The target is a MarR family transcriptional regulator from Actinomycetota. Its binding site is mostly helical, with a nonpolar patch as well as several arginines and acidic residues.

Target sequence: MTREPVDEVARIVTAWRRERPDLDVRPMEVLSRVSRLARHLDLARRATFAESGLETWEFDVLSALRRQGEPYRMSPGALLTETLVTSGTMTNRIDRLVEHGLVHRMPSPDDRRGVLVELTEEGLARVDAALELLLQAEEGLLTGLTEADVRHLADLLRDVLAPFDAS

Starting sequence of the 78-residue minibinder: SEDLKEAVREILENAEPEEQEDAYQALLDFLDALEDIAAANGDDDDAGDEFDLIDELRNIVIEFYRENNEWYRKVFGQ

This is the structural model for those sequences.
């Protein structure tokens, strides 16, 4: 009797090895688990941001600004690049963030017709709180791995992702 | 609209347990697409109401997930 941990992917792989012994199904052992984890994490992140009073799209914009460093400013065009939404969507999102008191618009010092978006004190507090909560929860998921295993996993995933990020 | 909010709740309540994760994802993807459509049409006076409704619908989905998803409650809930 084997005491090996069995998850849903292991059951699926076992079934395919039985039904198609002619096929190499080893990619499923990695990629099906990545896919399942990604779905769990997407929903869990949304729920975590909601606990901080933020929609996911709000976190995406605020965190982009936060990563710039003081004074936490970006042009709307740079925000489009970071968040990969349409120009119309970004304009509406910035308007709503201003209404919520999380960002404000200001004249660009380098472009008399340009506008910059900057975090407010409340926006900074909100995104920092959301990030701390998210990282605390995600670190809990990694507790069973050594630091070396975490680093190795991150490196391997970077290698698999590289063709998509280069495009 | 209250009709659309009720429809979202019914979809979630009626989903089989094995379908719930797909239902959350499909509803959230659909709402993201509606936001893009609303933004593309976004110069009329009703656009703000559409964005508010979309946010409310997202909150319904996520609140249901937070309350009912066993994995989330075990790992992230406390």
């Amino acid at each position: 009797m084997t005491r090996e941990p069995v998850d849903e992917v292991a059951r699926i792989v076992t079934a395919w090895r039985r039904e198609r012994p002619d096929l190499d199904v080893r990619p499923m052992e990695v990629l099906s688990r990545v896919s399942r984890l990604a779905r769990h994490l997407d929903l869990a992140r949304r729920a975590t941001f909601a606990e901080s009073g933020l929609e996911t799209w709000e976190f995406d914009v605020l965190s982009a600004l936060r990563r710039q460093g003081e004074p936490y400013r970006m042009s709307p065009g740079a925000l489009l690049t970071e968040t990969l939404v349409t120009s119309g969507t970004m304009t509406n999102r910035i308007d709503r963030l201003v209404e919520h008191g999380l960002v404000h618009r200001m004249p660009s010092p380098d472009d008399r017709r340009g506008v910059l978006v900057e975090l407010t004190e409340e926006g900074l507090a909100r995104v920092d709180a959301a990030l701390e909560l998210l990282l605390q929860a995600e670190e809990g998921l990694l507790t069973g791995l050594t630091e070396a295993d975490v680093r190795h996993l991150a490196d391997l995933l970077r290698d698999v992702l590289a063709p998509f990020d280069a495009s | 609209s209250e009709d659309l909010k009720e429809a979202v709740r019914e979809i979630l309540e009626n989903a089989e347990p094995e379908e719930q994760e797909d239902a959350y994802q499909a509803l959230l993807d659909f709402l993201d697409a509606l936001e893009d459509i609303a933004a593309a049409n976004g110069d009329d006076d009703d656009a703000g109401d559409e964005f508010d409704l979309i946010d409310e619908l997202r909150n319904i989905v996520i609140e249901f997930y937070r309350e009912n998803n066993e994995w989330y409650r075990k790992v992230f809930g406390q």

All structures and binding changes here are computed, and none is measured. Each variant mutates the parent sequence, the best binder so far, and replaces it only if predicted to be better.

## Y72Q

What is the predicted binding consequence of Y72Q?

Decline. On binder helix 4, Y72 rests against target A44 and A47 and hydrogen-bonds to target E51. Glutamine yields no reliable model of the complex, suggesting that the ring helps seat the binder.

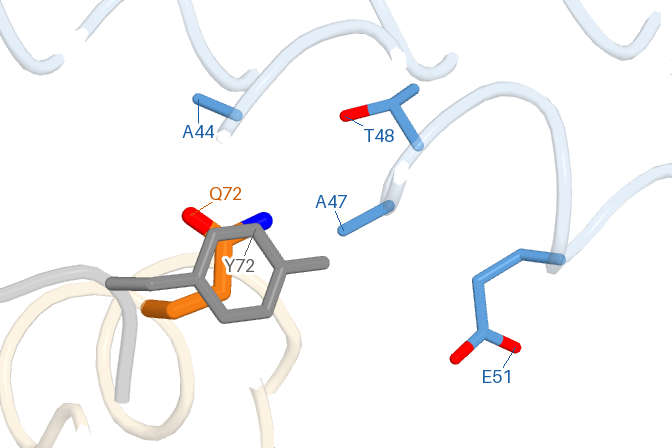
Y72Q beside target A44, A47, T48 and E51, with the old side chain gray, the new one orange and target residues blue. The close-ups each come from a single predicted structure, whose polar contacts are dashed; the text counts only contacts that most of the models share.

## A39V

True or false: A39V is predicted to weaken binding.

False; predicted binding barely shifts. Alanine and valine both touch target T89 from binder helix 2, so the extra bulk seems to add little. The parent sequence keeps alanine.

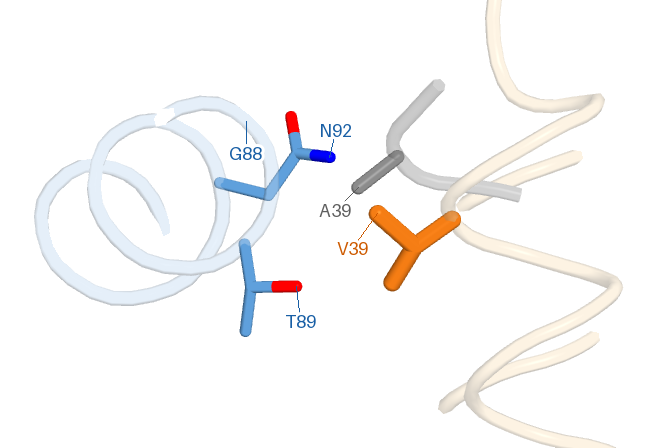
A39V beside target G88, T89 and N92.

## Y72I

Should I prioritize Y72I when choosing which binders to make?

No, deprioritize it; predicted binding falls. The binder cannot be placed with confidence. Nonpolar character alone apparently cannot replace tyrosine against target A44, A47 and E51.

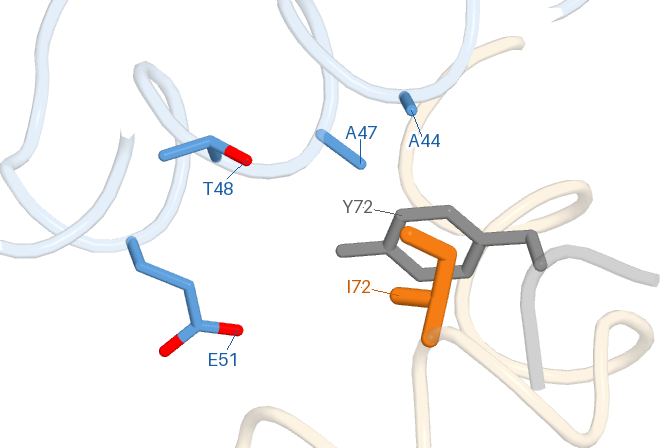
Y72I beside target A44, A47, T48 and E51.

## E21K

Is E21K likely to harm binding?

Yes, it is predicted to be harmful. E21, on binder helix 2, hydrogen-bonds to target H40. Lysine instead forms a salt bridge with target E8 but approaches the positive target R36. The lost bond and added repulsion may outweigh the new pairing.

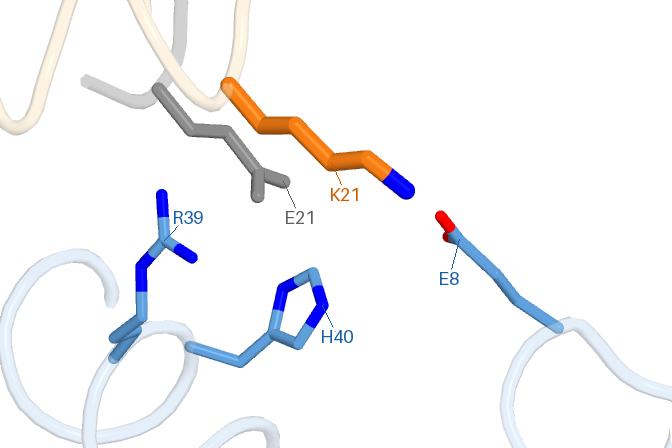
E21K beside target E8, R39 and H40.

## R66M

Which word describes the predicted effect of R66M on binding?

Improvement. On binder helix 3, R66 lies against target E51. Methionine keeps that contact and also reaches target A47, whose methyl group plausibly suits a nonpolar neighbor. Elsewhere, binder D36 replaces binder E35 as the salt-bridge partner of target R93. R66M joins the parent sequence.

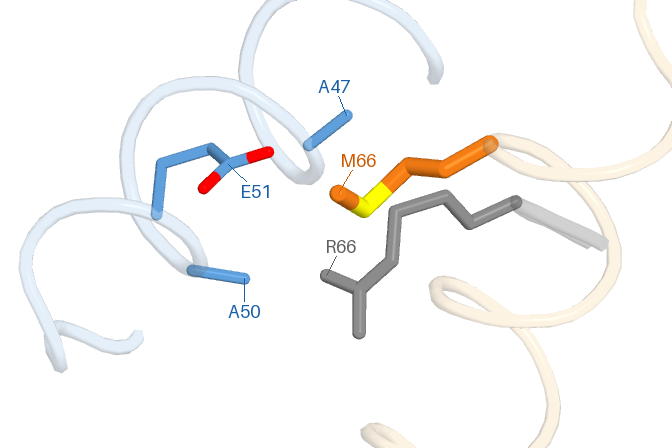
R66M beside target A47, A50 and E51.

## Y72D

True or false: Y72D is predicted to weaken binding.

True, predicted binding becomes far weaker. Binder Y72 covers target A47 in this parent sequence, while aspartate gives no dependable bound structure. Losing the ring and bringing charge to a nonpolar surface probably both hurt.

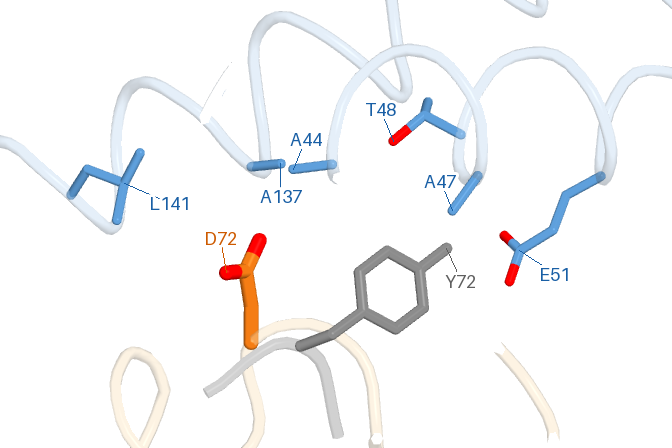
Y72D beside target A44, A47, T48, E51, A137 and L141.

## F51M and F76N

Should I prioritize the variant with F51M and F76N?

No; expected binding falls. On binder helix 3, F51 contacts target N92 and R96, and methionine keeps only the latter. On helix 4, F76 lies against target T48, Q136 and A137, whereas asparagine just grazes A137. Either loss of packing could be responsible.

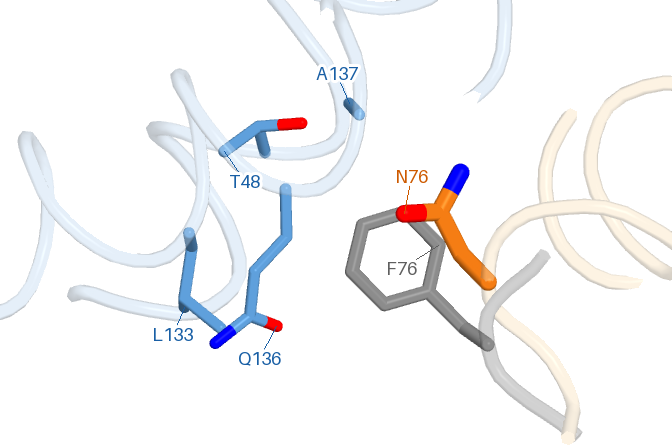
F76N beside target T48, L133, Q136 and A137.

## D46E, D55S, R58D and F76L

Are D46E, D55S, R58D and F76L together likely to harm binding?

Yes, the prediction is unfavorable. On binder helix 3, S55 replaces a like-charge encounter with target E55 by a hydrogen bond, but gives up a salt bridge to target R96. Binder D58 pairs with target R46, where arginine pairs with target E55. Binder L76 loses touch with target T48, and binder position 46 has no lasting contact either way. No single mutation can be blamed.

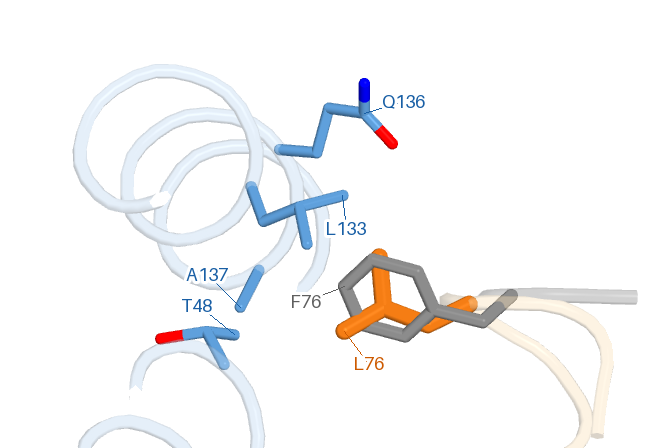
F76L beside target T48, L133, Q136 and A137.

## D36E

How does D36E affect predicted binding?

Improvement. On binder helix 2, D36 forms a salt bridge with target R93, while the longer glutamate only brushes target V85, T89 and R93. Binder E35 regains its bridge to target R93, and binder D55 loses its bridge to target R96. These contacts do not clearly explain the gain. D36E is carried forward.

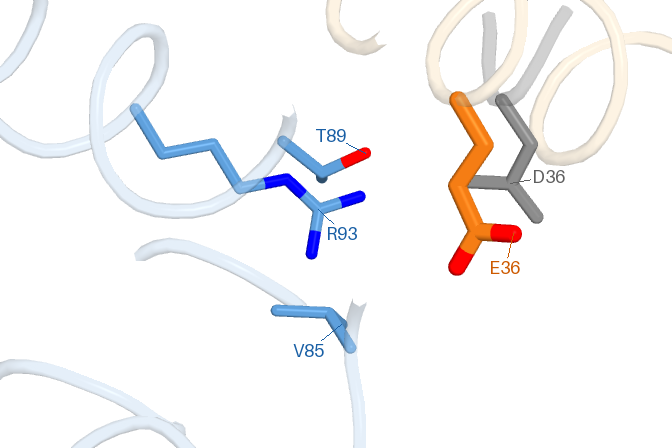
D36E beside target V85, T89 and R93.

## Q20L, Q25L, R58Q and I62L

True or false: combining Q20L, Q25L, R58Q and I62L is predicted to weaken binding.

False, modelled binding becomes stronger. On binder helix 2, L25 trades a hydrogen bond to target D42 for broader packing along target R39, D42 and L43. Binder position 20 makes no stable contact before or after.

On helix 3, R58Q gives up the salt bridge to target E55 but removes a positive charge near target R46, which now pairs with binder D29. I62L keeps contact with target R46 and shifts from target A47 to A50. Better packing and less repulsion may both help, but cannot be separated. All four mutations enter the parent sequence.

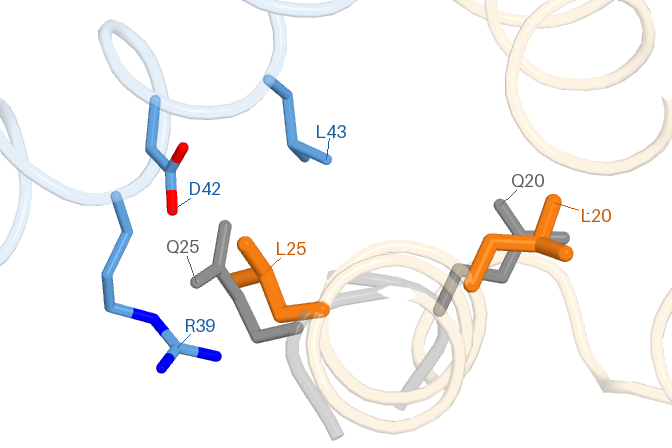
Q25L and Q20L, shown with target R39, D42 and L43.

## L28F

Does L28F deserve priority among binders to make?

No; predicted binding drops. L28, on binder helix 2, sits against target R46. Phenylalanine adds contact with target L43, but the salt bridges from binder D29 to target R46 and from binder E35 to target R93 disappear. The ring may disturb the fit around it.

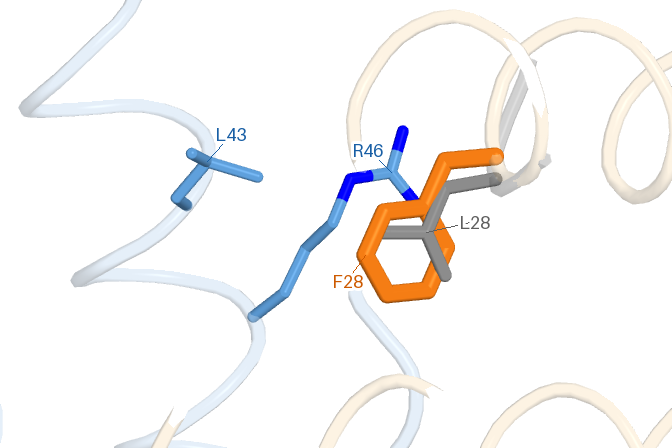
L28F beside target L43 and R46.

## L28I

Is L28I likely to harm binding?

Yes, it is expected to. Isoleucine touches target R46 as leucine does, yet binder D29 again loses its bridge to that arginine. Both replacements suggest that leucine's particular shape lets this pair form.

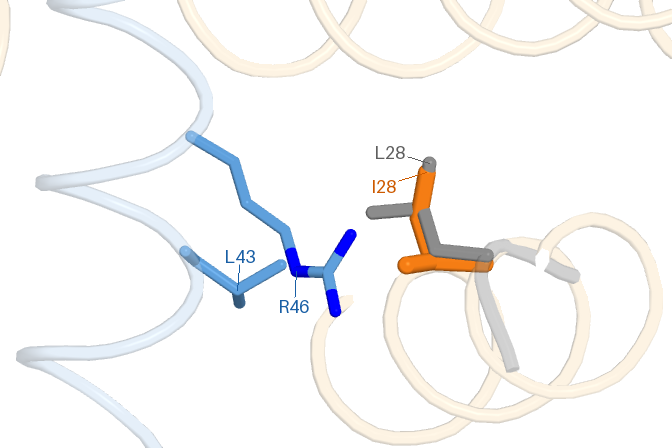
L28I beside target L43 and R46.

## F51W and D55S

Which word sums up the predicted binding consequence of F51W with D55S?

Improvement. Binder F51 touches only target R96, whereas the larger tryptophan spreads across target W57, N92, R93 and R96. D55S removes a negative charge beside target E55 and supplies hydrogen bonds to target E55 and R96. Both plausibly contribute, though neither is tested alone, and both join the parent sequence. D55S also appears in an earlier losing variant, so a group's result need not apply to each member.

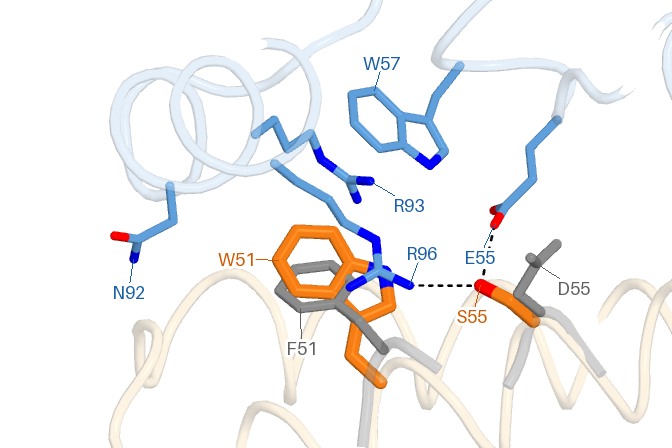
F51W and D55S beside target E55, W57, N92, R93 and R96.

## W51T

True or false: W51T is predicted to weaken binding.

True, computed binding becomes weaker. Of tryptophan's partners, the small threonine retains only target R96, and binder D52 and S55 lose their polar bonds to that arginine. The large ring seems both to cover the surface and to support neighboring interactions.

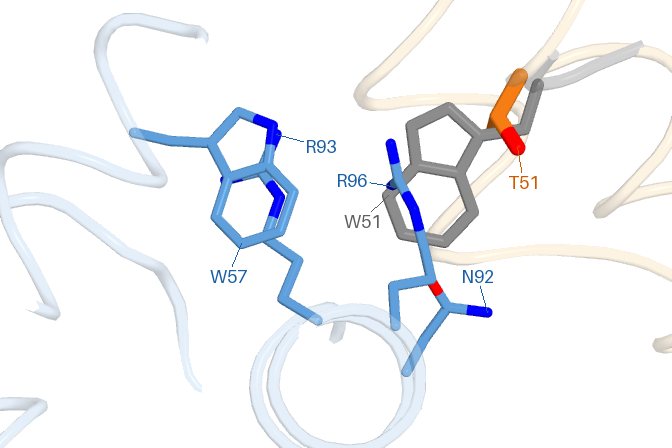
W51T beside target W57, N92, R93 and R96.

## D32S and L62Y

Should I prioritize the variant with D32S and L62Y?

No, deprioritize it; predicted binding falls. D32, on binder helix 2, forms a salt bridge with target R46, which serine hardly reaches. Binder Y62 meets target R46 and A50 just as leucine does. The missing charge pair is a plausible cause, though tyrosine's bulk may also matter.

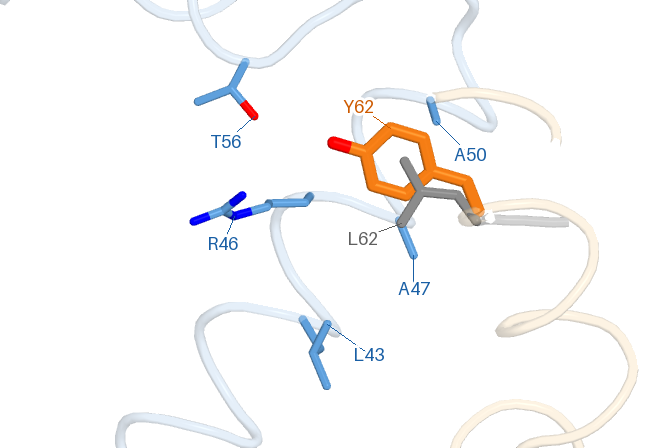
L62Y beside target L43, R46, A47, A50 and T56.

## E35D, L62D, W71Y and F76T

Are E35D, L62D, W71Y and F76T together likely to harm binding?

Yes, they are predicted to be very harmful, and no trustworthy complex emerges. In the parent sequence, E35 hydrogen-bonds to target W57, and L62 contacts target R46 and A50. On binder helix 4, W71 covers target A44, A137, G140 and L141, while F76 covers target T48, L133, Q136 and A137. Shrinking all four probably strips away too much packing, but their individual shares are unknown.

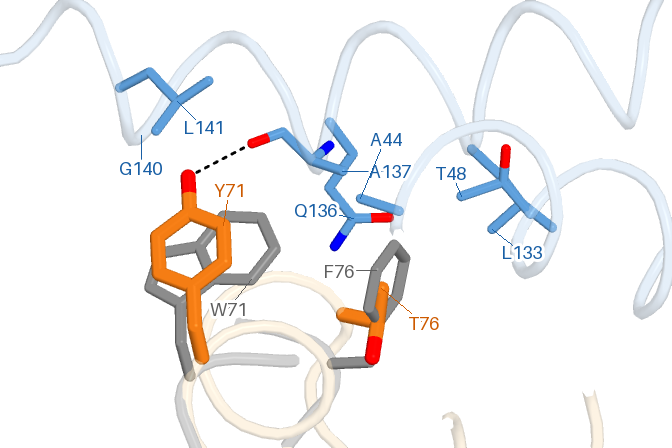
W71Y and F76T beside target A44, T48, L133, Q136, A137, G140 and L141.

## A40Y

What change in binding is predicted for A40Y?

None. On binder helix 2, A40 skims target G88, T89 and N92. Tyrosine settles against target G88, while binder D29 loses its bridge to target R46, perhaps offsetting any benefit. The parent sequence keeps alanine.

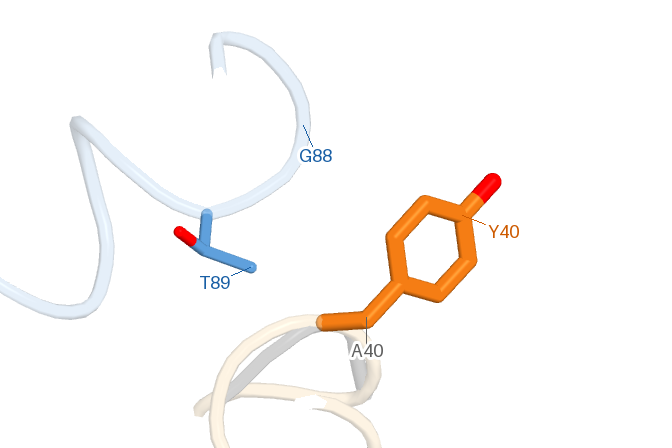
A40Y beside target G88 and T89.

## L28F, D52V, N59F and F76Y

True or false: combining L28F, D52V, N59F and F76Y is predicted to weaken binding.

True, predicted binding becomes much weaker. L28F, unfavorable alone, again adds contact with target L43 as binder D29 loses target R46. On binder helix 3, D52V removes a salt bridge to target R96, and N59F exchanges a faint touch on target A50 for no lasting contact. Binder Y76 keeps phenylalanine's packing and adds hydrogen bonds to the backbone of target L133 and A137, without rescuing the combination.

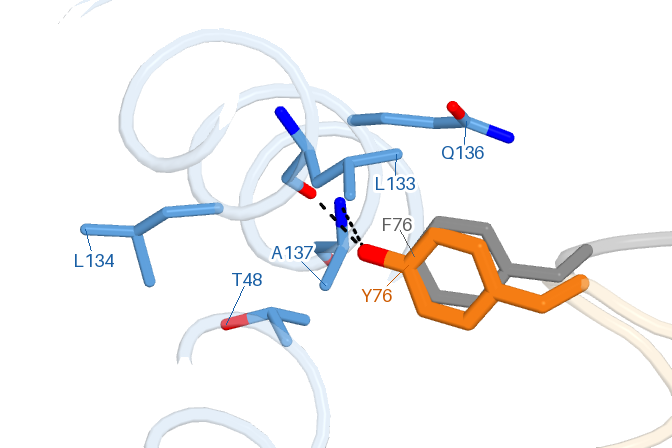
F76Y beside target T48, L133, L134, Q136 and A137.

## What the target wants

The best design carries Q20L, Q25L, D36E, F51W, D55S, R58Q, I62L and R66M. Its interface is modelled with confidence, and it is predicted to bind far better than the start.

Final sequence: SEDLKEAVREILENAEPEELEDAYLALLDFLDALEEIAAANGDDDDAGDEWDLISELQNIVLEFYMENNEWYRKVFGQ

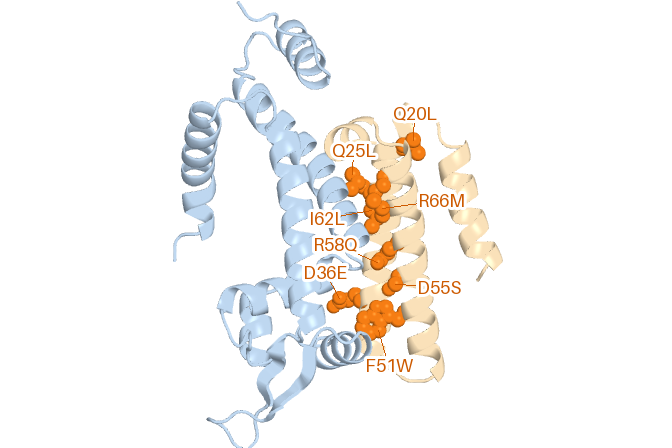
The final complex, with the target pale blue, the binder pale orange and side chains that differ from the start as orange spheres.

The predictions favor large aromatic side chains on binder helix 4, where W71, Y72 and F76 cover the patch around target A44, A47, A137 and L141. The evidence is most direct for Y72, since the others change only in groups. Nonpolar binder L25, L62 and M66 pack along the target helix running from R39 to E51, and binder W51 supplies a broad ring against target W57, N92, R93 and R96.

Around the target's charges, the favored design pairs binder D29 and D32 with target R46, binder E36 with target R93, and binder D52 with target R96. It keeps binder E21 for target H40, leucine at binder position 28, and neutral polar residues at binder positions 55 and 58.

The predictions argue against replacing binder Y72 with a nonaromatic residue, especially aspartate, and against a small side chain at binder position 51, lysine at 21, or phenylalanine or isoleucine at 28. Extra bulk at binder positions 39 and 40 brings no predicted gain.